Engineer: The target is bacterial large ribosomal subunit protein bL21: MYAIIKTGGKQYRVEENAIIEIEQLSAGKGDEVRLDVMLLGTDEGVKIGTPLVQGAQVIGKVLDHFRGEKINGFTYKSKKNIQRHFGHRQSLSRVKIEKIEVGK

The starting binder is: GLSLAEAIRRAREENNPVELFAEIQRRAEAILGSSPESIRAIHEVIGEMADLFVRGEVSPEAYAAVLRARGLDPDAFFADEDQ

Here is the predicted structure of the unmutated complex.
Amino acid sequence: MYAIIKTGGKQYRVEENAIIEIEQLSAGKGDEVRLDVMLLGTDEGVKIGTPLVQGAQVIGKVLDHFRGEKINGFTYKSKKNIQRHFGHRQSLSRVKIEKIEVGK
Amino acid sequence: GLSLAEAIRRAREENNPVELFAEIQRRAEAILGSSPESIRAIHEVIGEMADLFVRGEVSPEAYAAVLRARGLDPDAFFADEDQ
């Protein structure tokens, strides 16, 4: 059984007991989260949302929050200030998928 | 119905898999049927195709490879049919 979830403007393919790294959630470490399902694949068939599958949710537990791979970039200000350097890191949450609820 | 190549193109442009996977499911059911064995096969095919979509690796060629790896004929899957 698998699902496509949508969170943080991105989609992820998940299965129960998987650990995924997604856009940072506001929930804290150890919190349970419920994620929206766009597509649900089960032994009884595939359900496709319009845009979400009604009655379906993915239940996850936030394991931690971390910063992703560092991306360095330059920004030109109005004064062409090349002295200003900054790194971009994605803020991510590591989430364990504990259950895919199918509803009904 | 909708051409599968066009459905792939639209899904990439809109970053929205819903209409694409509705079309994929319809075609898989037409080829494989609705038996419990067919439902399991469809579930696996769609699962791999969904993985390719979320990885940004969606294309007619990549989907054909998924089908061939499972012993299925891509030409039958990609054929356009009138309702």

Analyst: All the structures and outcomes here come from computational predictions of the interface, and none is measured.

Engineer: What happens with leucine in place of the binder's Gly47?

Analyst: Gly47, in helix 3, hydrogen-bonds through its backbone to the target's Tyr2 and Arg13. Predicted affinity decreases, so the starting design remains our template, the best design so far. The variant has no reliable pose, but a side chain probably crowds a spot where glycine lets the helix approach closely.

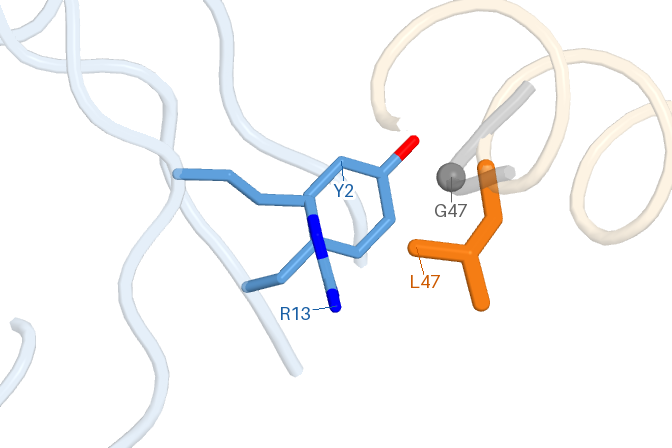
Leucine in place of Gly47 near target Tyr2 and Arg13, with the old residue gray, the new one orange and target residues blue. These views use one predicted model apiece and draw its polar contacts as dashes; the text counts only contacts that most of the models share.

Engineer: How about isoleucine in place of both Pro17 and Phe53?

Analyst: Pro17, in helix 2, rests against target Gln11 and Met38, while Phe53, in helix 3, only grazes Gln11. Computed binding goes down sharply. The variant cannot be placed with confidence, and this pair of mutations doesn't reveal which is responsible.

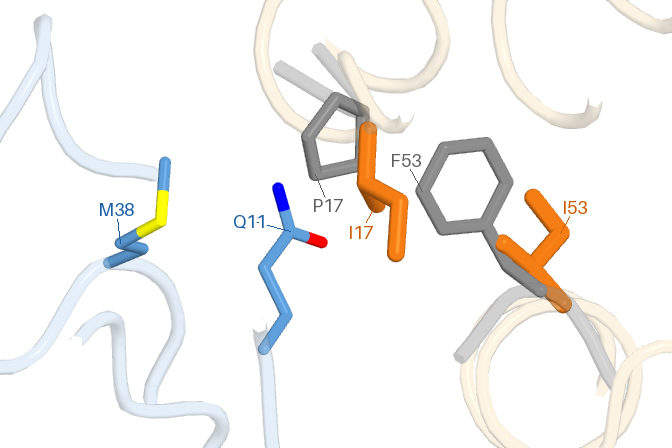
Isoleucine in place of Pro17 and Phe53, with target Gln11 and Met38.

Engineer: And tryptophan in place of Ile46?

Analyst: Ile46 sits in helix 3 against the target's Val46. This variant is far inferior by the score. Its contacts are uncertain, though the large indole ring plausibly overfills a space that suits isoleucine.

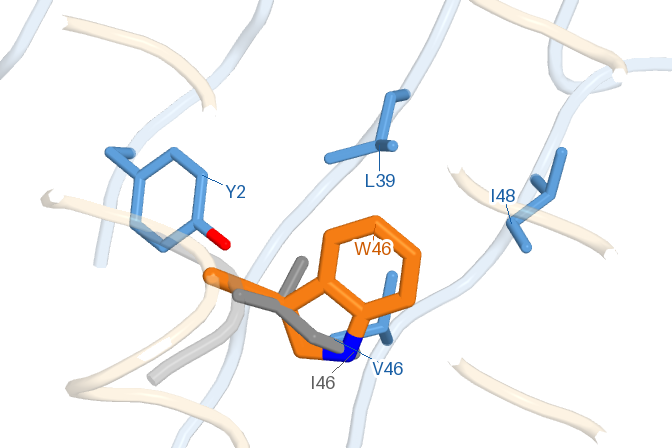
Tryptophan in place of Ile46, with target Tyr2, Leu39, Val46 and Ile48.

Engineer: What does tyrosine in place of Gln25 do?

Analyst: From helix 2, Gln25 hydrogen-bonds to the backbone of target Val46 and leans on Ile48. Predicted binding is weaker, and no dependable pose emerges. Tyrosine can donate a hydrogen bond, but its rigid ring may hold the hydroxyl away from the backbone that glutamine reaches.

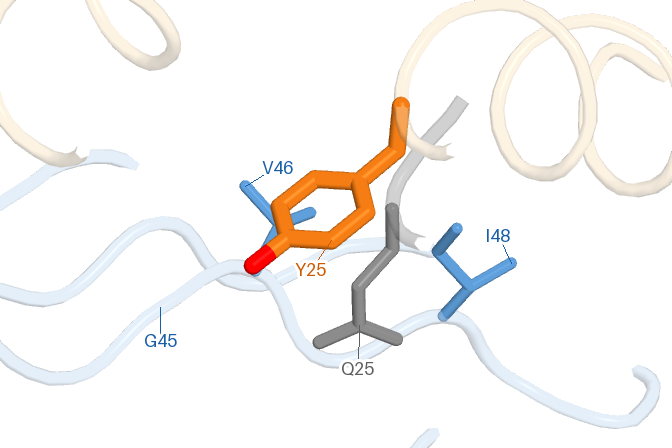
Tyrosine in place of Gln25, with target Gly45, Val46 and Ile48.

Engineer: What about glutamate in place of Val54?

Analyst: Val54, in helix 3, contacts the target's Ile4 and Gln11. Predicted affinity decreases greatly. The new arrangement is unclear, but pressing a carboxylate against nonpolar Ile4 would likely strip water from the charge with little compensation.

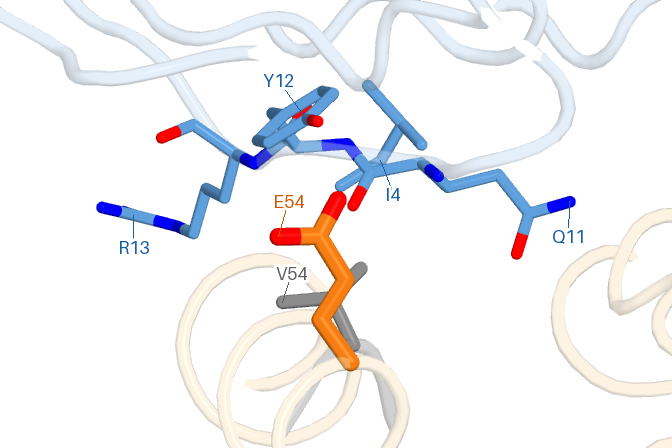
Glutamate in place of Val54, laid onto the template's pose, with target Ile4, Gln11, Tyr12 and Arg13.

Engineer: How does phenylalanine in place of Gln25 fare?

Analyst: The template still has glutamine there, bonded to the target's Val46 backbone and touching Ile48. The variant underperforms heavily in silico, with no trustworthy pose. Phenylalanine's side chain cannot make that hydrogen bond, and together with tyrosine it suggests that this position needs a flexible donor.

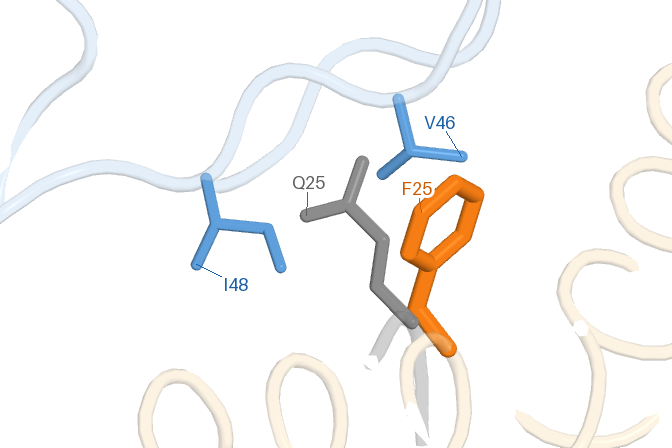
Phenylalanine in place of Gln25, with target Val46 and Ile48.

Engineer: And glutamate in place of Gly47?

Analyst: The glycine's backbone bonds to target Tyr2 and Arg13. With glutamate, computed binding goes down and the pose is unresolved. A salt bridge to Arg13 might seem possible, but both a nonpolar and an acidic replacement lose ground, which points to a lack of room.

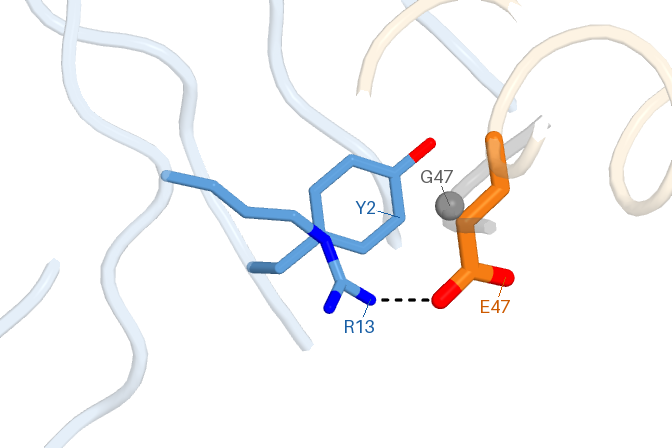
Glutamate in place of Gly47, with target Tyr2 and Arg13.

Engineer: What comes of proline in place of Val58?

Analyst: Val58 lies in a binder loop and has no consistent contact with the target. Predicted affinity increases, and this variant becomes the template. Proline makes no lasting contact either, and the binder's His43 loses its hydrogen bond to the backbone of target Gly41. The contacts don't explain the gain, though proline may stiffen the loop.

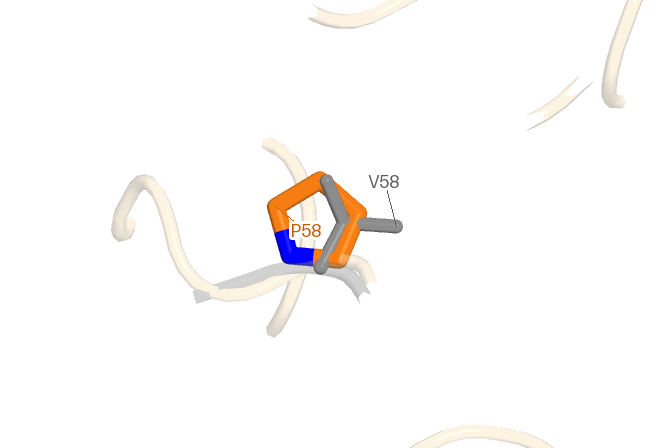
Proline in place of Val58, with no target residue near enough to draw.

Engineer: On that template, what about tyrosine in place of Phe21?

Analyst: Phe21, in helix 2, lies against the target's Leu39 and Ile48. Predicted binding is much weaker. Tyrosine keeps Leu39 but loses Ile48, while binder Val18 and Val54 part from target Pro51 and Ile4, respectively. Binder Asn15 does gain a hydrogen bond to the backbone of target Gly9. The added hydroxyl probably suits this nonpolar patch poorly and shifts the binder.

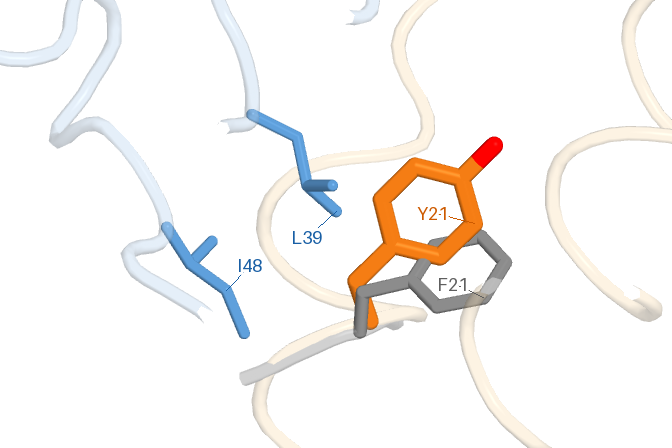
Tyrosine in place of Phe21, with target Leu39 and Ile48.

Engineer: And isoleucine in place of Phe21?

Analyst: That removes the ring spanning target Leu39 and Ile48. By the score the variant is far inferior, and its placement is uncertain. Being hydrophobic is apparently insufficient, as the shorter, branched side chain may lack the ring's reach and flat face.

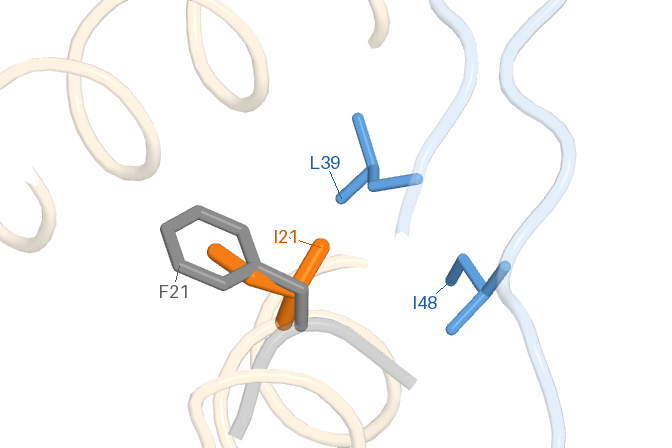
Isoleucine in place of Phe21, with target Leu39 and Ile48.

Engineer: How about tryptophan in place of Phe21?

Analyst: Again the starting point is phenylalanine against target Leu39 and Ile48. The variant underperforms in silico, though less severely than the other two. Tryptophan keeps both partners, but binder Gln25 loses its hydrogen bond to target Val46, and binder Ile46 comes away from Leu39. The larger ring seems to fit at its neighbours' expense, so Phe21 stays.

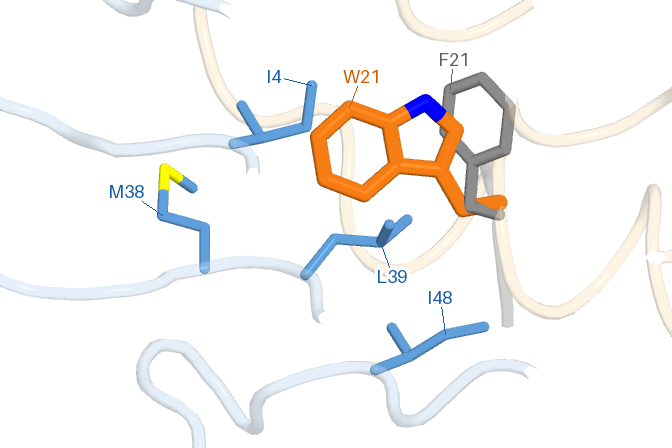
Tryptophan in place of Phe21, with target Ile4, Met38, Leu39 and Ile48.

Engineer: What does glutamate in place of Gly47 do with Pro58 present?

Analyst: In this template, the glycine's backbone bonds to target Tyr2. Computed binding goes down steeply, again without a reliable pose. The loop mutation does not appear to make room for a side chain here.

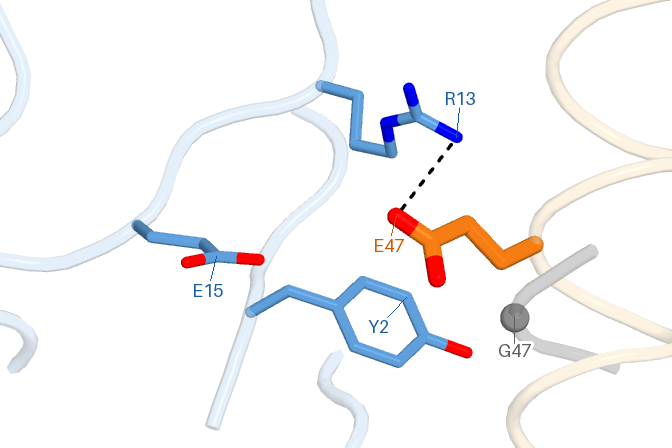
Glutamate in place of Gly47, with target Tyr2, Arg13 and Glu15.

Engineer: What about leucine in place of Pro17?

Analyst: Pro17 currently touches the target's Met38. Predicted binding is stronger, so Leu17 joins the template. Leucine reaches target Ile4 and Leu39, and binder Asn15 gains a hydrogen bond to target Gln11, although Phe21 loses touch with target Ile48. A longer nonpolar side chain probably covers the hydrophobic face of these strands better.

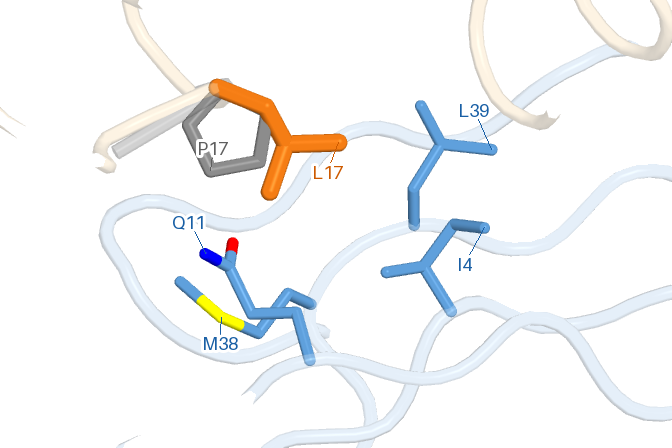
Leucine in place of Pro17, with target Ile4, Gln11, Met38 and Leu39.

Engineer: And lysine in place of Gln25?

Analyst: Gln25 bonds to the backbone of target Val46 and rests on Ile48. The variant outperforms the template in silico and replaces it. Lysine keeps the hydrogen bond while giving up the Ile48 contact. Its flexible chain and charged amine may serve that backbone carbonyl well, in a way neither aromatic residue can.

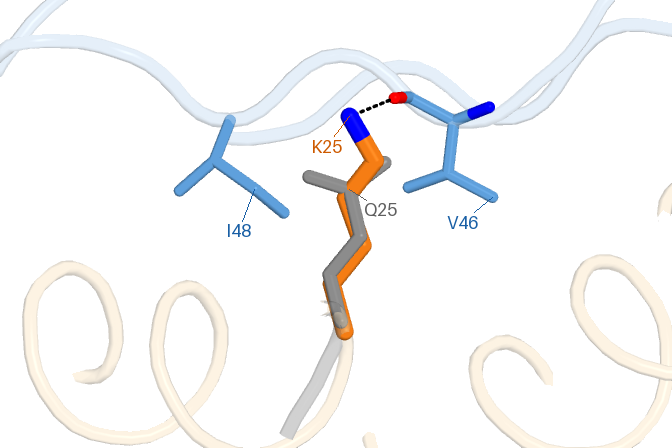
Lysine in place of Gln25, with target Val46 and Ile48.

Engineer: How does arginine in place of Leu17 fare?

Analyst: In the current template, Leu17 nestles against target Ile4 and Met38. Predicted affinity decreases by a wide margin. No pose is firm enough to read, but a charged guanidinium group is likely a poor match for that greasy surface.

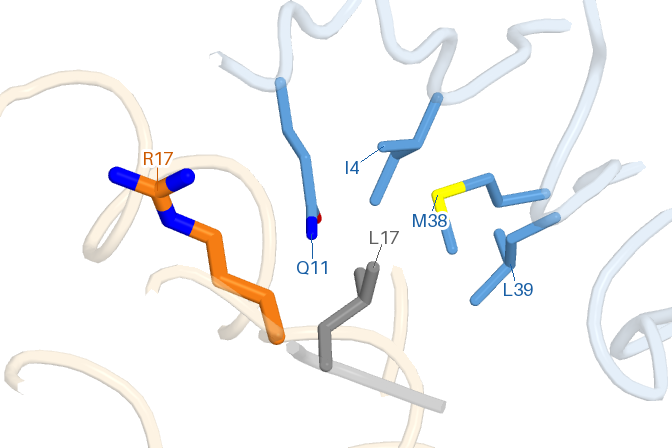
Arginine in place of Leu17, with target Ile4, Gln11, Met38 and Leu39.

Engineer: What happens with leucine in place of Asn16 and threonine in place of His43?

Analyst: Asn16, in a loop, just brushes target Gln11 and Met38. His43, in helix 3, contacts target Tyr2, Gly41 and Thr42, and its backbone bonds to Tyr2. Computed binding goes up, and both mutations enter the template.

Leu16 has no persistent target contact. Thr43 retains the Tyr2 bond, sits against Tyr2, Gly41 and Val46, and adds a hydrogen bond to the Thr42 backbone. Elsewhere, binder Val18 and Lys25 pick up target Ile48, and Gly47 regains its bond to Arg13. Binder Asn15 loses its backbone bond to Gln11, and Leu17 leaves Ile4. The smaller threonine may let the helix settle closer, but neither mutation can be credited alone.

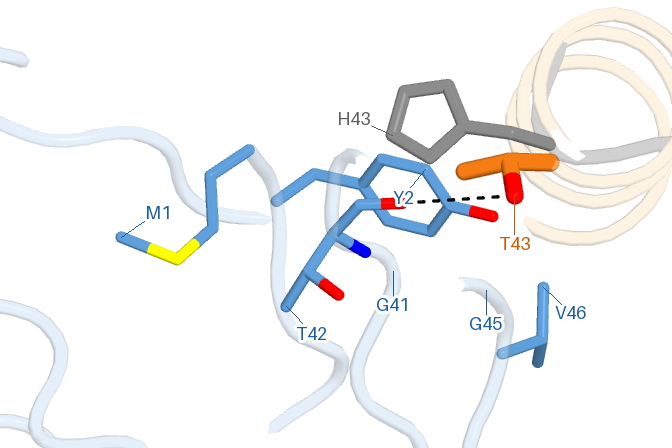
Threonine in place of His43, with target Tyr2, Gly41, Thr42 and Val46.

Engineer: What about glutamate in place of Asn15?

Analyst: Asn15 hydrogen-bonds from its loop to the target's Gln11. This variant is inferior by the score. Glutamate finds no stable partner, and the bond from binder Gly47 to target Arg13 disappears. A short, neutral amide that can both donate and accept probably suits Gln11 better.

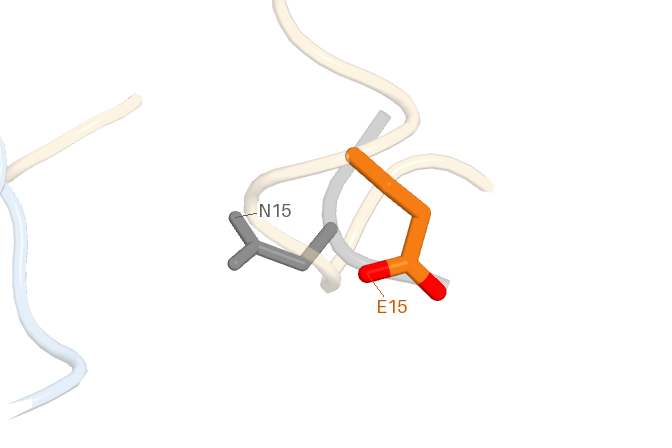
Glutamate in place of Asn15, with the old binder laid onto the new pose and no target residue near enough to draw.

Engineer: And leucine in place of Phe53?

Analyst: Phe53 makes only glancing contact with target Gln11. Predicted binding is far weaker. Leucine has no regular target contact, and binder Asn15, Leu17 and Gly47 lose their respective links to target Gln11, Leu39 and Arg13. Such scattered losses suggest that the ring supports the binder's own shape. Its removal could also account for the earlier double isoleucine result, so the effect of Ile17 remains unknown.

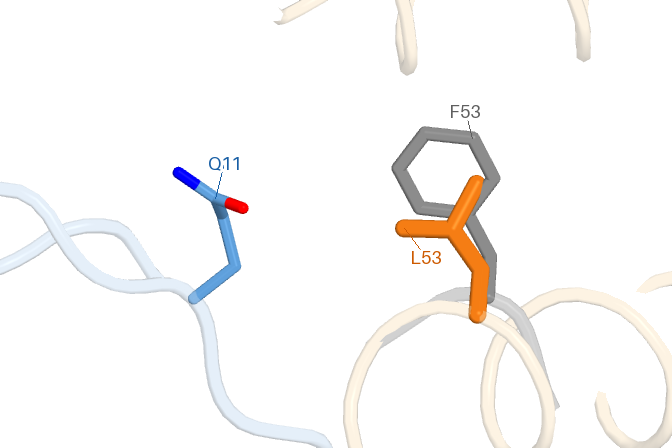
Leucine in place of Phe53, with target Gln11.

Engineer: Which design comes out best overall?

Analyst: The one carrying Leu16, Leu17, Lys25, Thr43 and Pro58. It is far superior to the start by the score, and its interface is predicted with confidence. Its sequence is: GLSLAEAIRRAREENLLVELFAEIKRRAEAILGSSPESIRAITEVIGEMADLFVRGEPSPEAYAAVLRARGLDPDAFFADEDQ

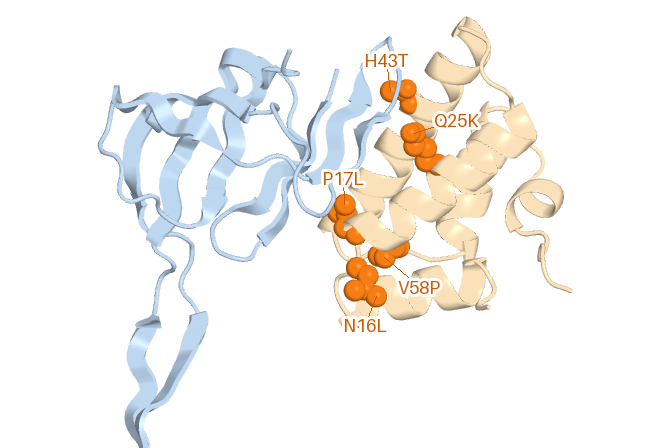
The final complex, with the target pale blue, the binder pale orange and side chains that differ from the start as orange spheres.

Engineer: So what does this target want from a binder?

Analyst: The predictions favor closely fitted nonpolar side chains over the target's Ile4, Met38, Leu39, Val46 and Ile48. The binder supplies Leu17, Val18 and Phe21 from helix 2, and Ile46, Ala50 and Val54 from helix 3.

Around that patch, they favor hydrogen bonds: Asn15 to target Gln11, a flexible donor such as Lys25 to the Val46 backbone, and tiny Gly47 bringing its own backbone up to Tyr2 and Arg13. Thr43 bonds to target Tyr2 and Thr42, though its benefit is seen only alongside Leu16. Phe53 and Pro58 are favored despite little or no target contact, perhaps for holding the binder's shape.

They disfavor arginine at binder position 17, glutamate at 15 or 54, added bulk at 46 or 47, aromatic rings at 25, and smaller, larger or more polar substitutes for Phe21.